Designing a minibinder against oligoribonuclease

The target is oligoribonuclease from Wigglesworthia glossinidia brevipalpis.

Target sequence: MNHTPILNKKNLIWIDLEMTGLNLENDRIIEIATVITDKYVKILAEGPSIAIFQSEEQLKKMNSWNIFTHTKNGLIDRVRKSKYNEKNAMIDTLKFISSWVPFGKSPICGSSINHDRLFLSKYMPDLEKYFHYRCLDVSVIKELARRWKPKILSKLKKKHTHKALDDIKDSIKELLFYKDTFIKLN

Starting binder sequence: MKFMSYADFNRESLDLIRKHAKNEDKLLKPFLEFAKHAGKYDDFDKNPDVQVKFRKKFFDLLDKSQ

The predicted pose of the binder on its target:
């Protein structure tokens, strides 16, 4: 079902990046995906999942673990075939999120999102600035659960499908799991 | 004159920026300044002055860039 976009300052922008590695200077973004939820973390819209072209010279700089991982999930083939560069991937992502959330109103949402934000700041700065400076990082809640209520973690079921969009959905499911099992709202 | 919703306005503006690839950086900056100003208004559709000013600035830049 396609919801008609209505701007809401309380909507949340969920994002996931895939990179060639963790080195901010030498590595580059190779996939970006976004999802919009309302303030209750209900999915309102799924954005484009964009593979971003990188040269063979750039791809050869990956370590063996990254080459194996991104080849196994098919991302390297998508990157080689992509007609997107960083700029037009950023613009299409901005087109999607700006239909749902006003400038500067949503924190950046995801899992372990600090690394993603560093890469956005360097390689897609106009997209990075669109978020509020705060984050909603599901891994923070996980660290609290690990220390304060570790037994609920055995109930957490995760599937990794090797797609950025599916990883966002996994983060959303994980947050909702913590809402039901770990966070008291009344 | 009928003013567009904020979502439609953003979509149309970014479509135009995308179509004018040679000038993406020059066109994107004014759009983001507009979006920043518009984000201060809870009911953008009731504040036509901001939309009118942005459209004039944006199309002036587009004309000069071509």
């Amino acid at each position: 079902m396609n919801h008609t976009p209505i701007l809401n300052k309380k909507n949340l922008i969920w994002i996931d990046l895939e990179m060639t590695g963790l080195n901010l200077e030498n590595d580059r973004i190779i996939e970006i995906a976004t999802v919009i939820t309302d303030k209750y973390v209900k999915i309102l819209a799924e954005g484009p999942s964009i593979a971003i072209f990188q040269s063979e010279e750039q791809l050869k700089k990956m370590n063996s673990w990254n080459i194996f991982t991104h080849t196994k999930n098919g991302l390297i083939d998508r990157v080689r075939k992509s007609k997107y560069n960083e700029k037009n991937a950023m613009i299409d992502t901005l087109k999607f999120i700006s239909s749902w959330v006003p400038f500067g109103k949503s924190p950046i949402c995801g899992s372990s999102i600090n690394h993603d934000r560093l890469f956005l700041s360097k390689y897609m700065p106009d997209l990075e600035k669109y978020f509020h400076y705060r984050c909603l990082d599901v891994s923070v809640i996980k660290e609290l659960a690990r220390r304060w209520k570790p037994k609920i973690l055995s109930k957490l079921k995760k599937k990794h499908t090797h797609k950025a969009l599916d990883d966002i959905k996994d983060s959303i499911k994980e947050l909702l799991f913590y809402k039901d099992t770990f966070i008291k709202l009344n | 004159m009928k003013f567009m919703s904020y979502a439609d306005f953003n979509r149309e503006s970014l479509d135009l920026i995308r179509k004018h690839a040679k000038n993406e950086d020059k066109l994107l900056k004014p759009f983001l300044e507009f979006a920043k100003h518009a984000g201060k208004y809870d009911d953008f559709d009731k504040n036509p002055d901001v939309q009118v000013k942005f459209r004039k600035k944006f199309f002036d830049l587009l004309d000069k860039s071509q």

All structures and effects on binding here are computed, so they are plausible estimates rather than measurements.

1. Were the binder to carry proline 30 to leucine, at a second-helix position with no lasting target contact, how would it fare against the starting design, our first reference? Likely better, and this mutant becomes the reference. Leu30 makes no lasting contact either. Proline interrupts a helix's backbone hydrogen bonding, so leucine may help by steadying the fold.

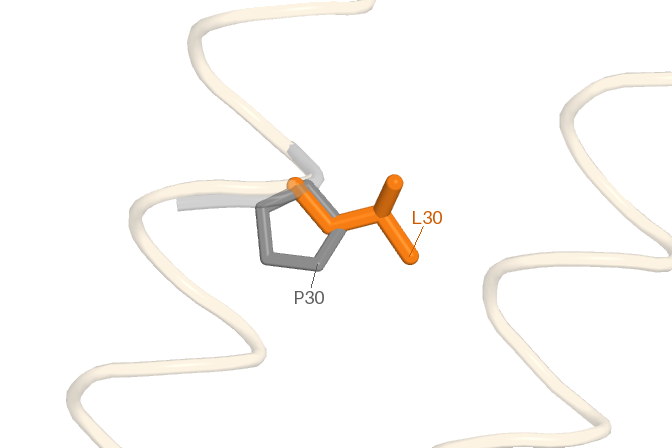
Proline 30 to leucine, with the old side chain gray and the new one orange; target residues, blue in close-ups, are too distant to appear here. Here and below, any dashes link polar atoms that lie close in one sampled model; some don't hold up in repeat predictions, and the text doesn't count them.

2. Would the asparagine 47 to leucine mutant, altered at a loop position that does not engage the target, bind better or worse than the reference? Better, by prediction, and the change is carried forward. Leu47 also stays off the target, and binder Asp15 stops packing against target Lys95, so the contacts do not explain the gain.

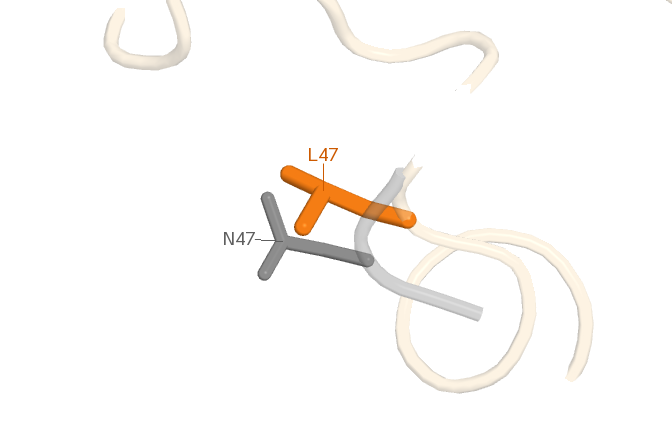
Asparagine 47 to leucine, with no target residue near enough to show.

3. What is the expected effect on affinity of tyrosine 6 to phenylalanine plus glycine 39 to alanine, where Tyr6 in the first helix rests on target Leu7 and Gly39 in the second only grazes target Pro102 and Lys105? An increase, so both changes join the reference. Phe6 still meets target Leu7, while Ala39 gains contact with target Phe103. Alanine's methyl group may add nonpolar packing and stabilize the helix, though this mutant alone cannot apportion the credit.

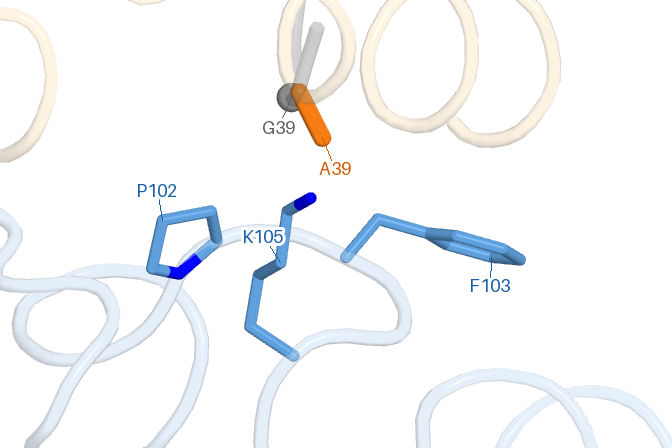
Glycine 39 to alanine, beside target Pro102, Phe103 and Lys105.

4. Would you keep or drop the reversal, alanine 39 to glycine, given that Ala39 lies against target Phe103? Drop it; predicted binding suffers. Gly39 loses that contact and merely brushes target Pro102 and Lys105. This isolates the value of the methyl group, which probably comes from touching the aromatic ring, firming up the helix, or both.

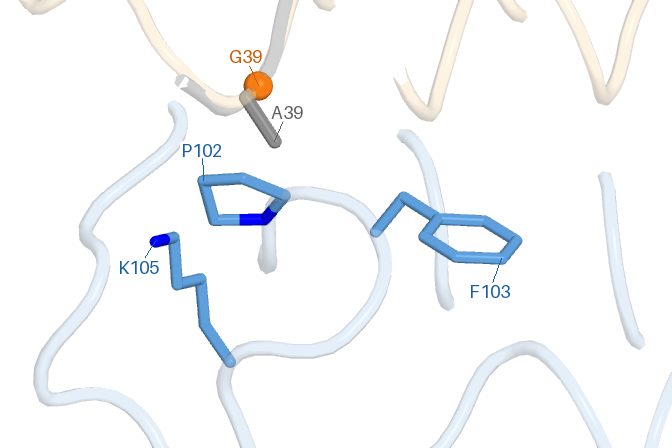
Alanine 39 to glycine, beside target Pro102, Phe103 and Lys105.

5. Does alanine 7 to proline with leucine 32 to isoleucine strengthen the binder's hold, when Ala7 in the first helix touches target Pro5 and Ser99, and Leu32 in the second touches target Phe103 and Asp126? No, modelled binding gets weaker, and the reference stands. Pro7 retains only target Ser99, while Ile32 keeps both partners. Proline and beta-branched isoleucine generally suit helices less well than the residues they replace, so either could be responsible.

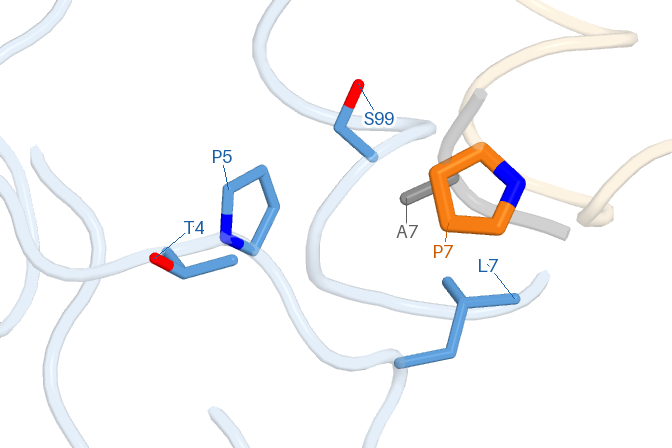
Alanine 7 to proline, with target Thr4, Pro5, Leu7 and Ser99.

6. Were the binder to carry phenylalanine 6 to tyrosine, restoring a hydroxyl to the ring that meets target Leu7, how would it fare? Likely on par with the reference, which keeps Phe6. Tyr6 makes the same contact, suggesting that either ring serves and that the third mutant owes its gain mainly to binder Ala39.

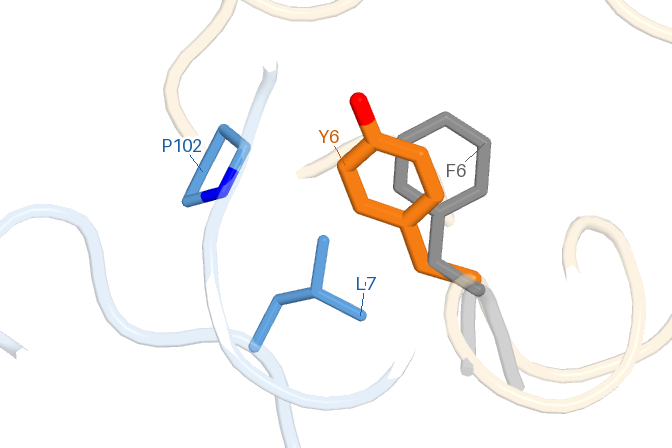
Phenylalanine 6 to tyrosine, near target Leu7 and Pro102.

7. Would the alanine 7 to glutamate mutant, which replaces the small side chain against target Pro5 and Ser99, bind better or worse than the reference? It is predicted to bind worse, so Ala7 stays. Glu7 keeps both contacts, adds target Ile6 and Leu7, and hydrogen-bonds to the latter's backbone. The cost of fitting a longer, charged side chain here may outweigh the extra contacts.

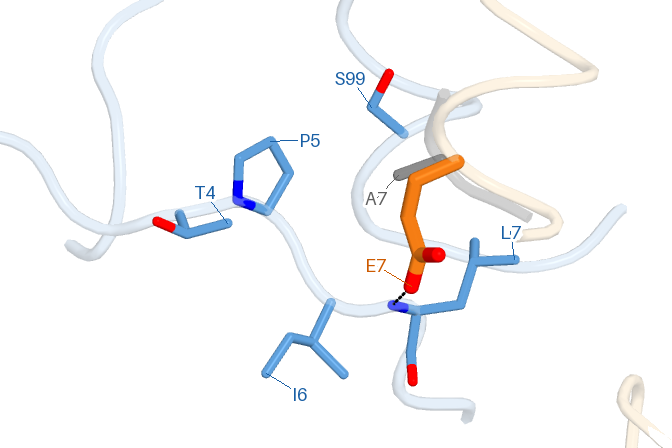
Alanine 7 to glutamate, among target Thr4, Pro5, Ile6, Leu7 and Ser99.

8. How is affinity expected to shift with glutamate 24 to tryptophan, at a second-helix position that leans on target Lys87 and Ile91? Hardly at all, so the reference is unchanged. Trp24 keeps those partners and reaches target Met90, but binder Asp25 loses its salt bridge to target Lys87. The gain and loss may cancel.

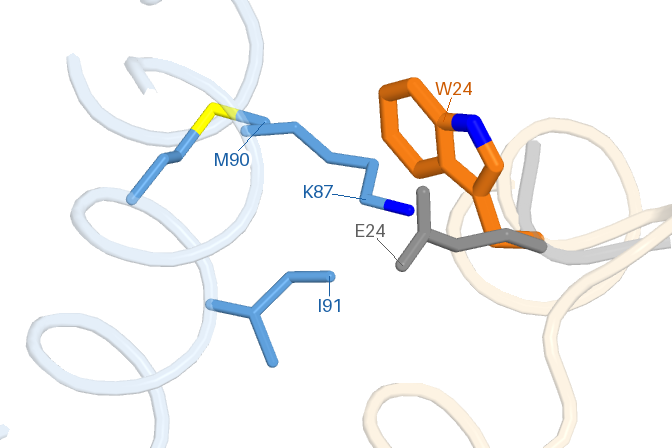
Glutamate 24 to tryptophan, with target Lys87, Met90 and Ile91.

9. Would you keep or drop alanine 7 to proline, leucine 32 to isoleucine and aspartate 60 to glutamate together, where Ala7 meets target Pro5 and Ser99, Leu32 meets target Phe103 and Asp126, and third-helix Asp60 has no regular target partner? Drop them; computed binding suffers. Pro7 now touches target Pro5, Leu7 and Ser99, Ile32 retains its partners, and Glu60 gains none. The conservative third change apparently cannot offset the other two.

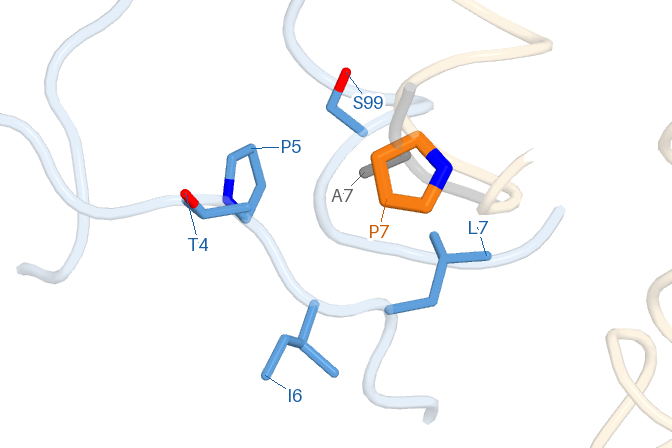
Alanine 7 to proline, with target Thr4, Pro5, Ile6, Leu7 and Ser99.

10. Does combining alanine 7 to tyrosine, glutamate 24 to tyrosine and leucine 28 to arginine strengthen the hold, when Ala7 touches target Pro5 and Ser99, Glu24 touches target Lys87 and Ile91, and second-helix Leu28 touches target Asp126? No, predicted binding gets much weaker, and the mutant is discarded. All three positions keep their partners, Tyr7 adds target Thr4, and Arg28 forms a salt bridge with target Asp126. However, binder Asn10 and Arg18 lose their packing against target Ser98 and Ile91 respectively, and binder Asp25 loses its bridge to target Lys87. The larger side chains may unseat the helices, though no single change can be blamed.

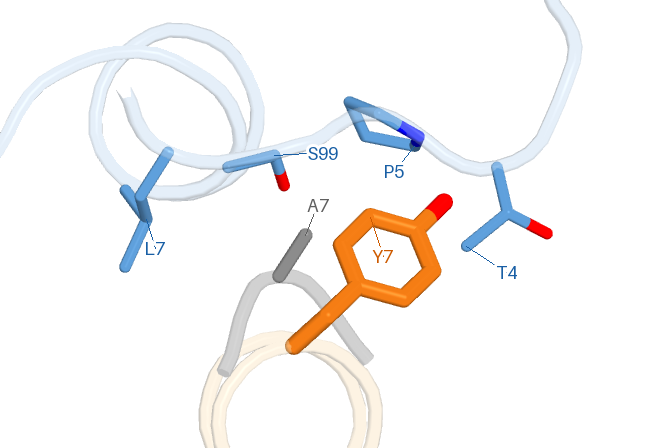
Alanine 7 to tyrosine, with target Thr4, Pro5, Leu7 and Ser99.

11. How would the binder fare with aspartate 8 to asparagine and asparagine 10 to threonine in its first helix, where Asp8 has no lasting target contact and Asn10 rests on target Ser98 and hydrogen-bonds to its backbone? Likely worse than the reference, so neither is kept. Asn8 stays unengaged, while Thr10 only skims target Ser98, without the hydrogen bond. Elsewhere, binder Ala7 loses both partners, binder Leu28 moves from target Asp126 to Ile91, and binder Glu24 gains a salt bridge to target Lys87. Threonine may be too short to anchor the helix, but its effect is not isolated.

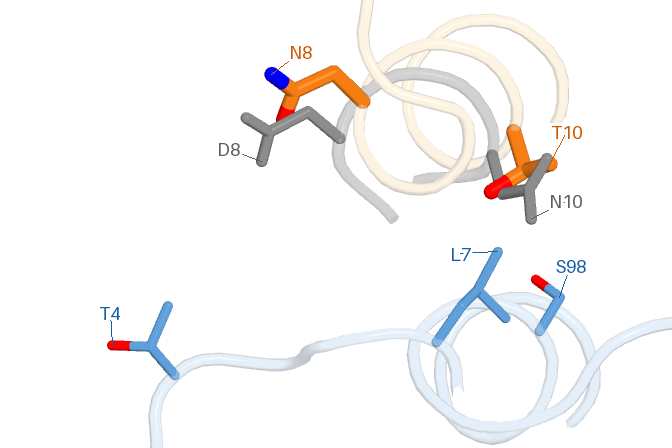
Asparagine 10 to threonine and aspartate 8 to asparagine, with target Thr4, Leu7 and Ser98.

12. Would a mutant combining phenylalanine 58 to alanine, leucine 61 to isoleucine and leucine 62 to isoleucine, all at third-helix positions without sustained target contact, bind better or worse than the reference? Better, by prediction, and all three changes are carried forward. The new residues do not engage the target either, so contacts offer no explanation. Together they may adjust how the binder's own helices fit.

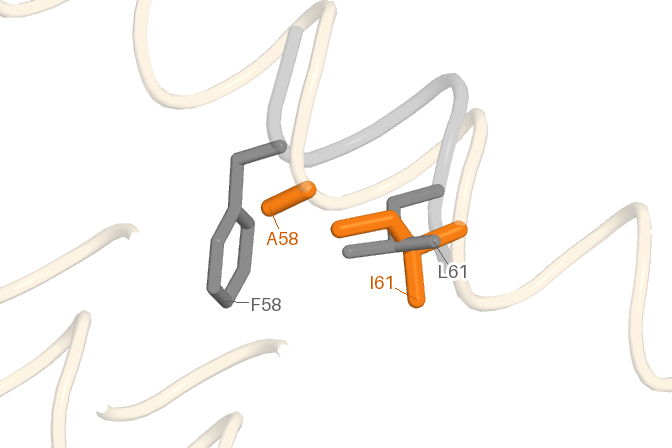
Phenylalanine 58 to alanine and leucine 61 to isoleucine, with no target residue in range.

13. What is the expected effect on affinity of alanine 7 to isoleucine, arginine 11 to glutamine and alanine 39 to tryptophan, where Ala7 meets target Pro5 and Ser99, first-helix Arg11 lies against target Lys95, and Ala39 meets target Phe103? A large decrease, so the reference stands. The mutant cannot be placed reliably on the target, leaving its contacts unknown. Crowding at the two alanine sites is plausible, although losing the arginine could also matter.

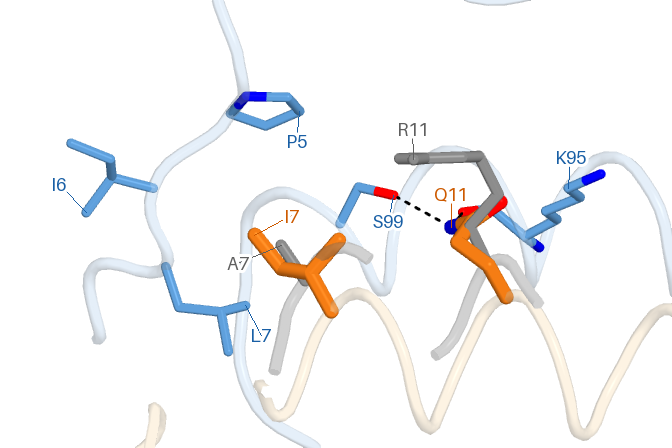
Alanine 7 to isoleucine and arginine 11 to glutamine, with target Pro5, Ile6, Leu7, Lys95 and Ser99.

14. Would you keep or drop lysine 36 to arginine, at a second-helix position that rests against target Phe103? Either would do; predicted binding scarcely shifts, and Lys36 remains. Arg36 touches the same ring, presumably because both long, positively charged side chains offer it a similar surface.

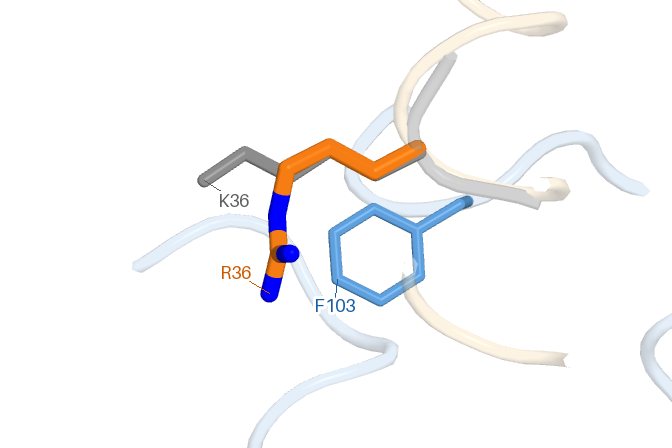
Lysine 36 to arginine, beside target Phe103.

15. Does phenylalanine 3 to proline, in the binder's opening loop and without a lasting target partner, strengthen the hold? No, modelled binding stays roughly where it is, and the reference keeps Phe3. Pro3 is equally unengaged, and proline is probably tolerated because this position lies outside the helices.

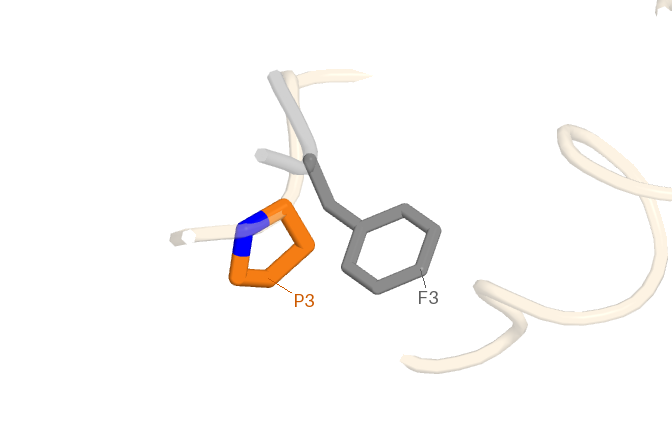
Phenylalanine 3 to proline, with no target residue close enough to show.

16. Were the binder to carry alanine 39 to leucine, enlarging a side chain that touches target Phe103, how would it fare? Likely far worse than the reference, so Ala39 stays. Leu39 reaches target Phe103 and Lys105, but binder Asp42 loses its salt bridge to target Lys9. With glycine also doing worse, the site seems to reward a methyl group and have little room for more.

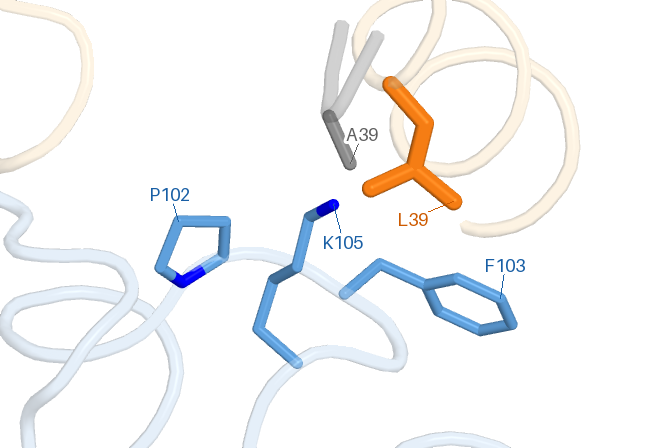
Alanine 39 to leucine, beside target Pro102, Phe103 and Lys105.

17. Would the alanine 35 to tyrosine mutant, altered at another second-helix position against target Phe103, bind better or worse than the reference? Its computed binding is much worse, and the change is dropped. Tyr35 keeps that contact and adds target Pro102 and Tyr130. The contacts alone do not explain the loss, but the large ring may keep the helix from settling closely.

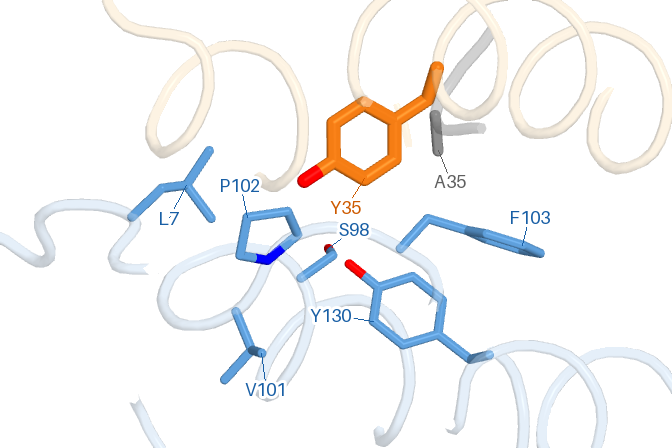
Alanine 35 to tyrosine, among target Leu7, Ser98, Val101, Pro102, Phe103 and Tyr130.

The best design is the twelfth mutant, predicted to bind far better than the start and modelled with a confident interface. Its new residues are Phe6, Leu30, Ala39, Leu47, Ala58, Ile61 and Ile62.

Final binder sequence: MKFMSFADFNRESLDLIRKHAKNEDKLLKLFLEFAKHAAKYDDFDKLPDVQVKFRKKAFDIIDKSQ

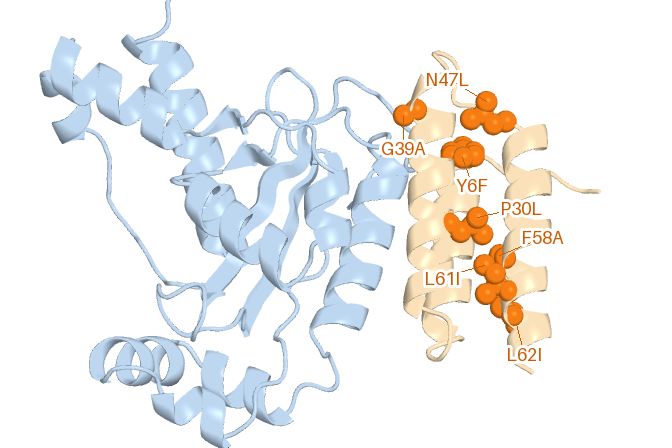
The final complex, with the target pale blue, the binder pale orange and side chains that differ from the start as orange spheres.

The predictions favor a binder that lays two helices closely against this target. On the first, they favor phenylalanine or tyrosine at position 6 against target Leu7, a small alanine at 7 against target Pro5 and Ser99, and probably asparagine at 10 to hydrogen-bond to the backbone of target Ser98. Binder Leu14 supplies nonpolar contact with target Ile91, Leu94 and Lys95, the last also touched by binder Arg11. On the second helix, Leu32, Ala35, Lys36 and Ala39 gather around target Phe103. Alanine is the best residue tried at 35 and 39, while 36 accepts lysine or arginine.

The modelled interface also has binder Phe44 against target Leu7 and Pro102, and salt bridges from binder Asp15, Arg18, Asp25 and Asp42 to target Lys95, Asp92, Lys87 and Lys9 respectively, though no mutant changes these binder residues. Changes away from the interface can help too, as with replacing the helical proline at 30. The predictions argue against bulk at binder positions 7, 35 and 39, glycine at 39, and pairing proline at 7 with isoleucine at 32. At those three alanine sites, they favor a small side chain over one that reaches more of the target.